Student: The target is fungal ribosomal protein L35Ae. What is its site like?

Tutor: It is a face of β-strands and neighbouring loops, mixing hydrophobic and positively charged side chains.

Student: Here is the target sequence: MSSEQQGHRLYVKGRHLSYQRSKHATNPNTSLVKIEGVDDPKAASFYLGKKVAFVYRAKREVRGSNIRVIWGKVTRPHGNSGVVRAKFRNNLPPKSFGATVRVMLYPSNI

And the starting helical minibinder: DDDDTEEYLKFAYKILRKLRRRLKEATEQYEEEPSPEIERKIKIIKAQIKEAKDMIREVEGDEQ

This is the structural model for those sequences.
């Protein structure tokens, strides 16, 4: 209900929490993301397979723009509190912990 | 990096084209049979178009 009323947005905000950790190592290719309004694993399952964008400003311009994007994809629920795992094409920098990511709701909602 | 950024821009332009088509369709429906529901749909699509344009402007810049 509430997330459907947010359906006029092209994306929902998420927060980059941390890298996934294994028993022996941190896996920086996979990040934990808290999606706004998602508080349990059933709600999180709606977002499985959705594309995730980390949009940030770099110091140097490339082709006249200093905005950069790293794409990722929601892969699975993590834990029982609605956190998801997202695999990014390039590791998100550690300074992005706590930063906003964009979980795309469009294009299938044409 | 640059490839991901370009893909994000292409993604935003694709969405914008689809939304403009949806707006035209909804506007034609409204002209044939006005209703509050269609009017609300048009407002939503217009807001989505604005958001897609903002996504594009954010990446391309408007320094020109």
């Amino acid at each position: 209900m509430s997330s459907e009323q947010q359906g006029h947005r092209l994306y929902v905000k998420g927060r980059h929490l941390s890298y996934q950790r294994s028993k022996h190592a941190t896996n920086p290719n996979t990040s934990l993301v808290k999606i706004e309004g998602v508080d349990d694993p059933k709600a999180a399952s709606f977002y499985l397979g959705k594309k995730v964008a980390f949009v940030y400003r770099a110091k140097r311009e490339v082709r006249g723009s200093n905005i950069r994007v790293i794409w990722g994809k929601v892969t699975r629920p993590h834990g029982n509190s609605g956190v998801v795992r997202a695999k990014f094409r390039n590791n998100l920098p550690p300074k992005s912990f706590g930063a906003t990511v964009r979980v795309m709701l469009y294009p299938s909602n044409i | 990096d640059d490839d991901d950024t370009e893909e994000y821009l292409k993604f935003a332009y694709k969405i914008l084209r689809k939304l403009r088509r949806r707006l035209k369709e909804a506007t034609e429906q409204y002209e044939e049979e006005p209703s509050p529901e269609i009017e609300r749909k048009i407002k939503i699509i217009k807001a989505q178009i604005k958001e897609a344009k903002d996504m594009i402007r954010e990446v391309e810049g408007d320094e020109q």

Tutor: All the structures and binding outcomes we discuss are computed, and none is measured.

Student: How does the candidate D1S/F11Y/I15L fare?

Tutor: Predicted affinity is higher, so it becomes the baseline, the design we build on. Ser1 forms a backbone hydrogen bond with target Val69, which Asp1 only grazes. Binder Tyr11 keeps the phenylalanine's packing against target Trp71 and Met104, trades Pro107 for Tyr106, and hydrogen-bonds to Tyr106's backbone. Leu15 loosens contact with target Leu10 and Tyr106. The new bonds may outweigh that, but no swap is tested alone.

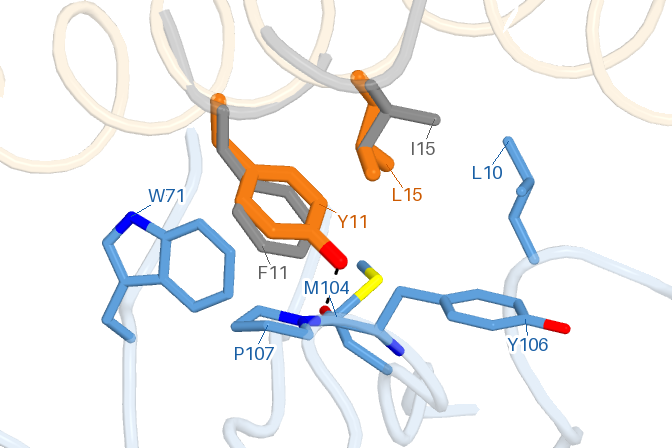
F11Y/I15L near target Leu10, Trp71 and Tyr106, with old side chains gray, new ones orange and target residues blue. Here and below, any dashes link polar atoms that lie close in one sampled model; some don't hold up in repeat predictions, and the text doesn't count them.

Student: What about D3A?

Tutor: It is predicted to be neutral, and the baseline stays. Neither side chain at this first-helix position has a lasting target contact.

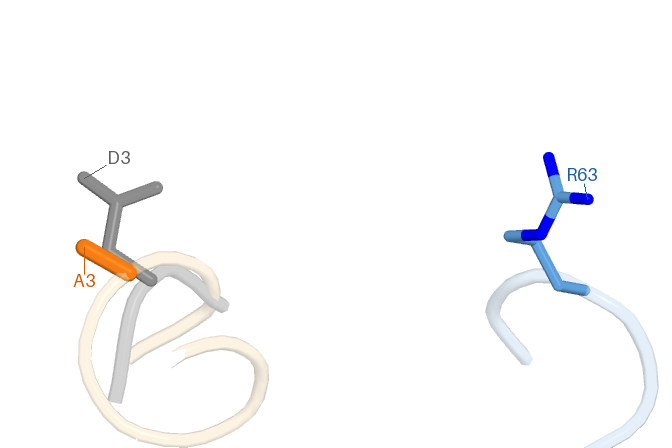
D3A beside target Arg63.

Student: And D2E?

Tutor: Predicted affinity is about the same, so Asp2 stays. Its salt bridge to target Arg68 disappears, as does binder Glu6's to target Arg63, suggesting these pairs contribute little.

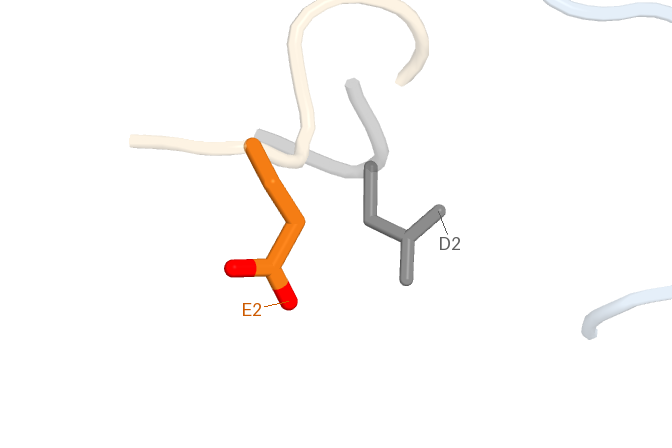
D2E, with the old binder laid onto the new pose and no target residue close enough to draw.

Student: What does L19A/M55G/E58R do?

Tutor: It is predicted to be strongly deleterious, with no reliable bound arrangement. In the baseline, Leu19 rests on target Leu10, Met55 on target Met104, and Glu58 pairs with target Arg102. Lost packing, a helix weakened by glycine and repulsion between arginines could each contribute.

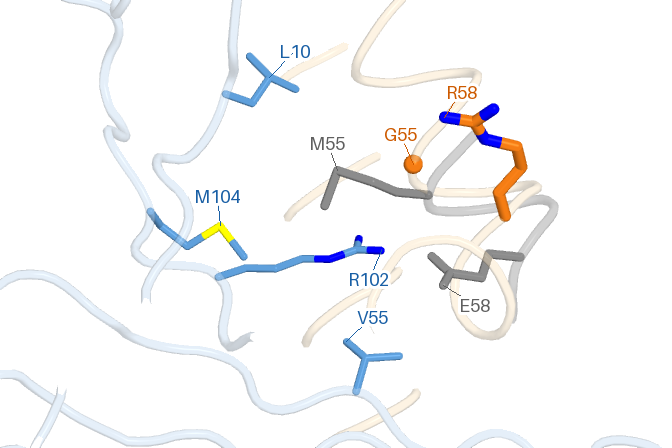
M55G/E58R near target Leu10, Arg102 and Met104.

Student: How about E60K?

Tutor: Predicted affinity hardly moves, and the swap is dropped. Neither charge engages the target steadily from this second-helix position.

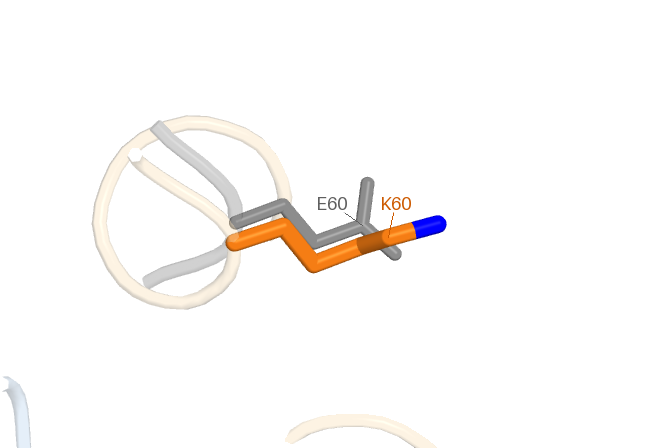
E60K, with no target residue close enough to draw.

Student: And E51I?

Tutor: This swap is predicted to be beneficial and joins the baseline. On the second helix, Glu51 contacts target Arg9, Leu10 and Tyr11, with a salt bridge to Arg9 and a hydrogen bond to Leu10's backbone. Ile51 instead nestles against target His8 and Leu10, while binder Met55 gains contact with target Tyr11. Hydrophobic packing probably pays better here than a charge that must shed water.

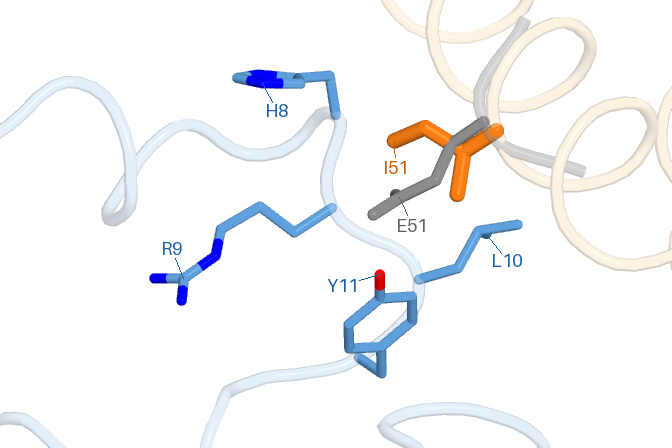
E51I beside target His8, Arg9, Leu10 and Tyr11.

Student: What happens with I51F?

Tutor: Predicted affinity is much lower, so Ile51 stays. The ring leaves target His8 and lies against Arg9, Leu10 and Tyr11. The contacts alone don't explain so large a drop, though the ring may be too bulky.

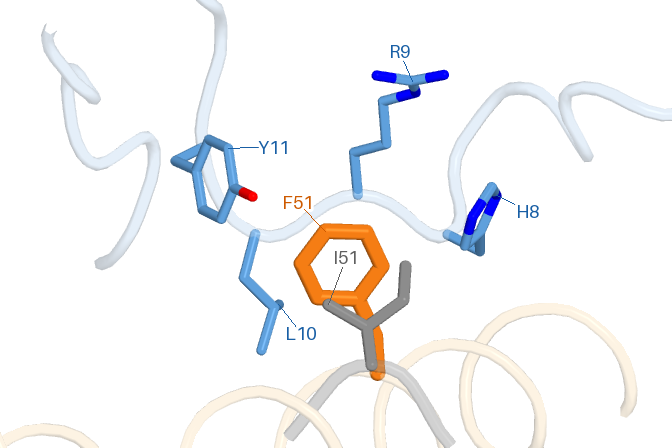
I51F beside target His8, Arg9, Leu10 and Tyr11.

Student: And T5F/E7L/I51V?

Tutor: That candidate is predicted to be deleterious. Phe5 exchanges threonine's hydrogen bond to the target's Val69 backbone for packing against Ser65 and Ile67. Leu7 still touches target Trp71 but loses the salt bridges to Lys51 and Arg89. Val51 keeps target Leu10 but loses His8. The new packing apparently cannot cover these losses.

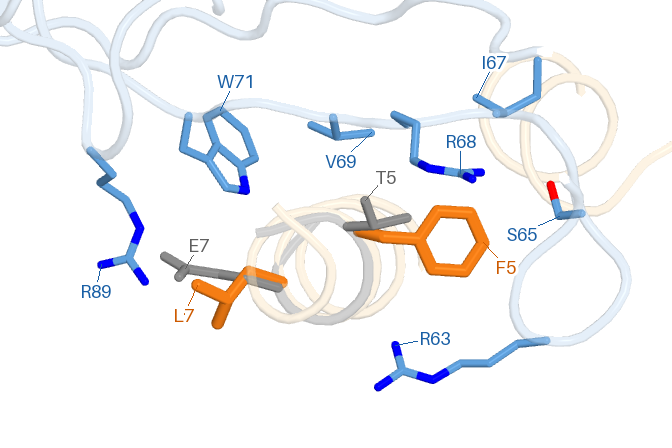
T5F/E7L near target Ile67, Val69, Trp71 and Arg89.

Student: What of S1Q/T5M/E7W?

Tutor: Predicted affinity is far lower. Binder positions 1 and 5 both lose their hydrogen bonds to target Val69. Trp7 lies against target Trp71 and Arg89 but cannot make glutamate's salt bridges. Again, bulk seems a poor substitute for polar pairing here.

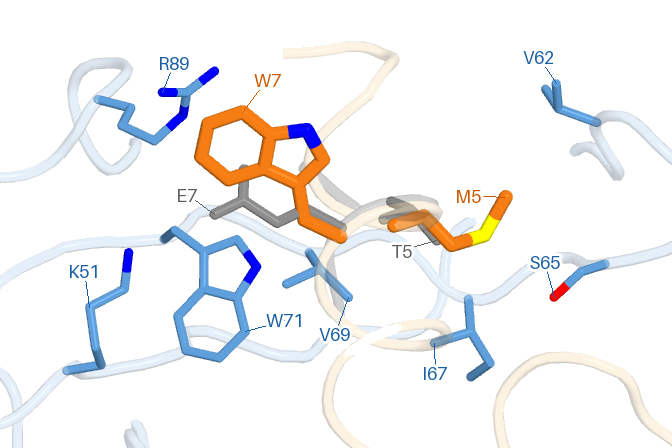
T5M/E7W near target Lys51, Val69, Trp71 and Arg89.

Student: How does I45V compare?

Tutor: It is predicted to be neutral and isn't kept. Neither residue holds a target contact. Elsewhere, binder Leu15 gains contact with target Leu10, while binder Ala47 loses target His8.

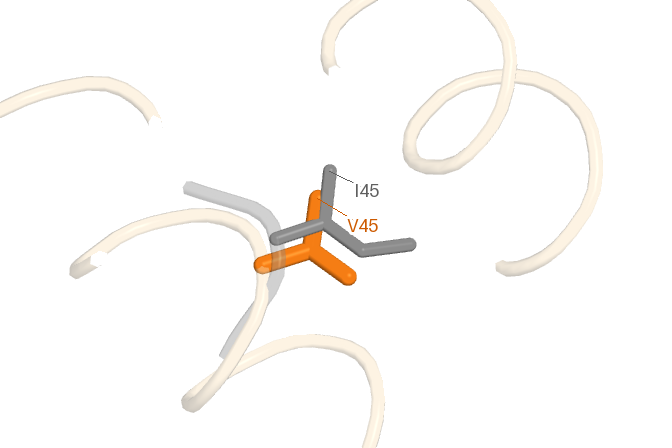
I45V, with no target residue within drawing range.

Student: And Y8Q/A47V/E58D?

Tutor: Predicted affinity is much lower, and no dependable complex emerges. The baseline's Tyr8 sits against target Ala53, Val55, Val69, Trp71 and Met104 and hydrogen-bonds to Arg102, so losing that ring is a plausible cause. However, Val47 changes the side chain facing target His8, and Asp58 shortens the reach toward target Arg102, so the blame is uncertain.

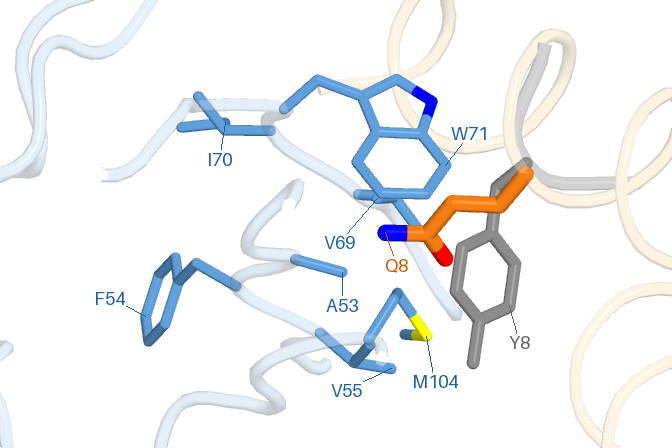
Y8Q laid onto the earlier design's pose, near target Val55, Val69, Trp71 and Met104.

Student: What does S1V do?

Tutor: It is predicted to be deleterious. The binder's tip loses its backbone bond to target Val69 and merely brushes Val62, Arg63 and Ser65. Valine may favor a different backbone position.

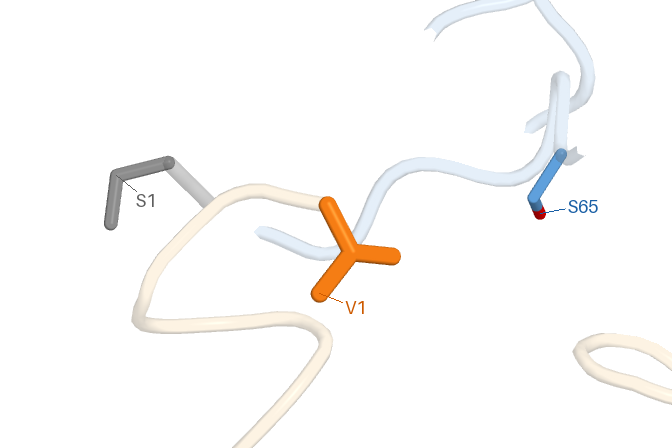
S1V near target Ser65, with the old binder laid onto the new pose.

Student: What about E60K on this baseline?

Tutor: Predicted affinity is essentially unchanged, so Glu60 stays. It only skims target Arg63 and Ser65, and lysine finds no steady partner.

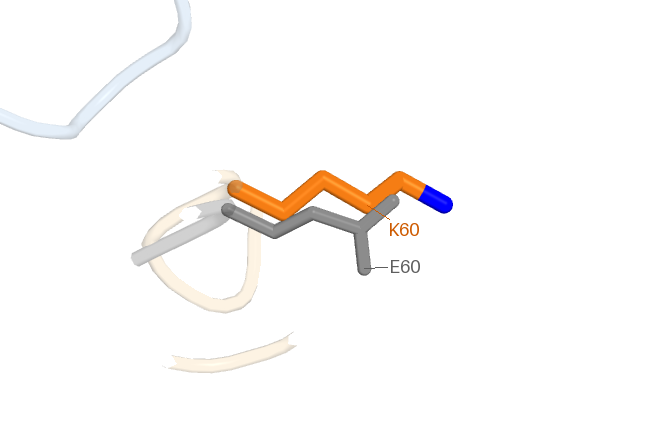
E60K, with no target residue near enough to show.

Student: And L19Q/A47I/E60R?

Tutor: Together they are predicted to be neutral, and the baseline holds. Gln19 weakens contact with target Leu10, which binder Leu15 picks up, perhaps compensating. Ile47 meets target His8 as alanine does, and Arg60 has no lasting contact.

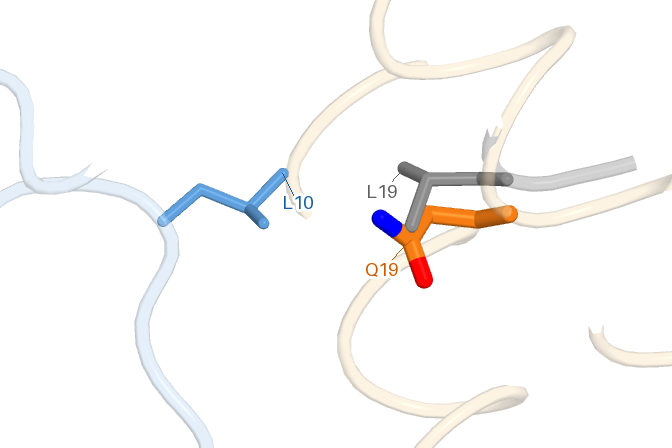
L19Q beside target Leu10.

Student: How does E6Y/I51E/E58H fare?

Tutor: Its predicted affinity is lower. Binder position 6 has no steady contact either way. Glu51 regains its polar bonds to target Arg9 and Leu10, while His58 touches target Val55 and replaces the Arg102 salt bridge with a hydrogen bond. Given the E51I result, losing isoleucine probably contributes.

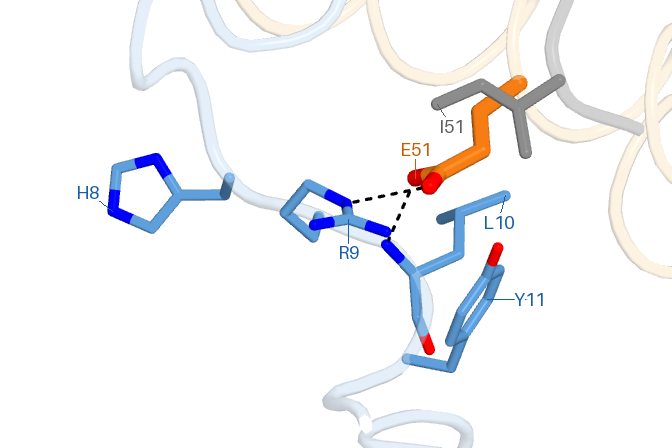
I51E beside target His8, Arg9, Leu10 and Tyr11.

Student: And D4I/T5Y/E7M?

Tutor: These swaps are predicted to be severely deleterious, leaving the binder's placement uncertain. The baseline's Asp4 rests on target Ile70 and Trp71, hydrogen-bonds with Trp71 and pairs with Arg89. Replacing it along with binder Thr5 and Glu7 likely dismantles the polar network at this strand and its basic neighbours.

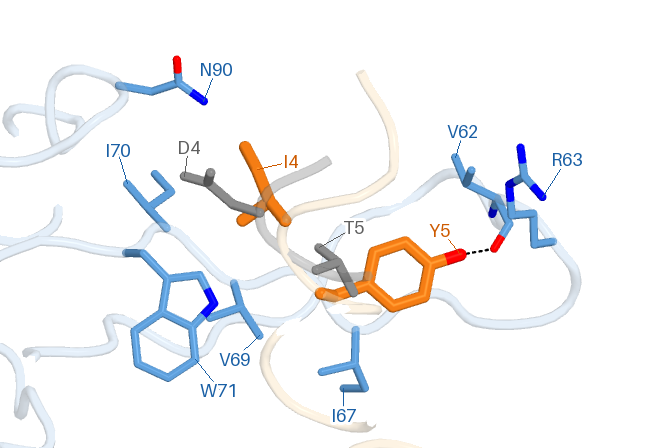
D4I/T5Y near target Val69, Ile70 and Trp71.

Student: What about K18M/L19F/K43Q?

Tutor: Predicted affinity is higher, and all three swaps enter the baseline. Lys18 has no steady contact, whereas Met18 reaches target Tyr106 and Ile110. Phe19 keeps leucine's contact with target Leu10 and adds Tyr106. Binder position 43 stays unengaged. Binder Leu15 and Gln48 also gain contact with target Tyr106, and binder Tyr11 with target Ser108. A broader hydrophobic patch is the likely reason, though the swaps' effects can't be separated.

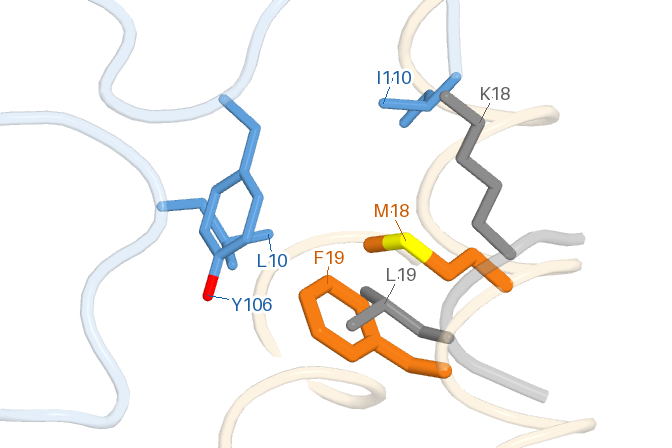
K18M/L19F near target Leu10, Tyr106 and Ile110.

Student: Which design is best overall?

Tutor: The one carrying D1S/F11Y/I15L/K18M/L19F/K43Q/E51I. Its predicted affinity is far higher than the start's, and its interface is modelled with confidence. Its sequence is: SDDDTEEYLKYAYKLLRMFRRRLKEATEQYEEEPSPEIERKIQIIKAQIKIAKDMIREVEGDEQ

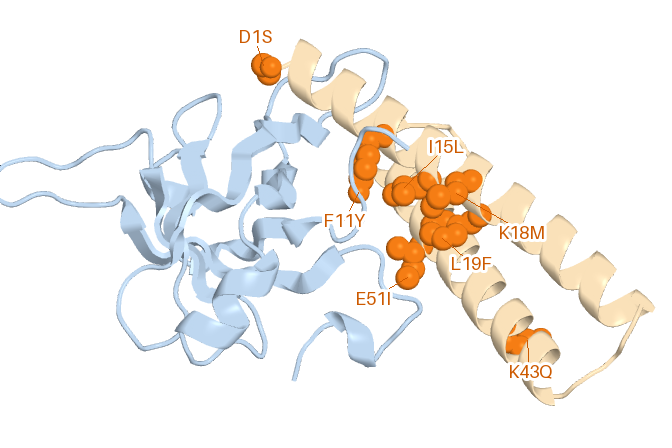
The final complex, with the target pale blue, the binder pale orange and side chains that differ from the start as orange spheres.

Student: So what does this target want from a binder?

Tutor: The predictions favor a polar start to the binder: Ser1 and Thr5 bonding to the target's Val69 backbone, acidic Asp4 facing target Arg89, and Glu7 facing target Lys51 and Arg89. Next come aromatics that can hydrogen-bond, binder Tyr8 and Tyr11, over target Trp71 and Met104. Hydrophobic Leu15, Met18 and Phe19 then cover target Tyr106. On the second helix, they favor medium-sized Ile51 against target His8 and Leu10, Met55 against target Tyr11 and Met104, and acidic Glu58 opposite target Arg102.

Student: And what should a designer avoid?

Tutor: The predictions disfavor valine at binder position 1 and phenylalanine at 51. Grouped swaps also argue, less specifically, against making positions 4, 5 and 7 hydrophobic, shrinking Tyr8 or Met55, or replacing Glu58. The swaps tried alone at binder positions 2, 3, 45 and 60 make little predicted difference.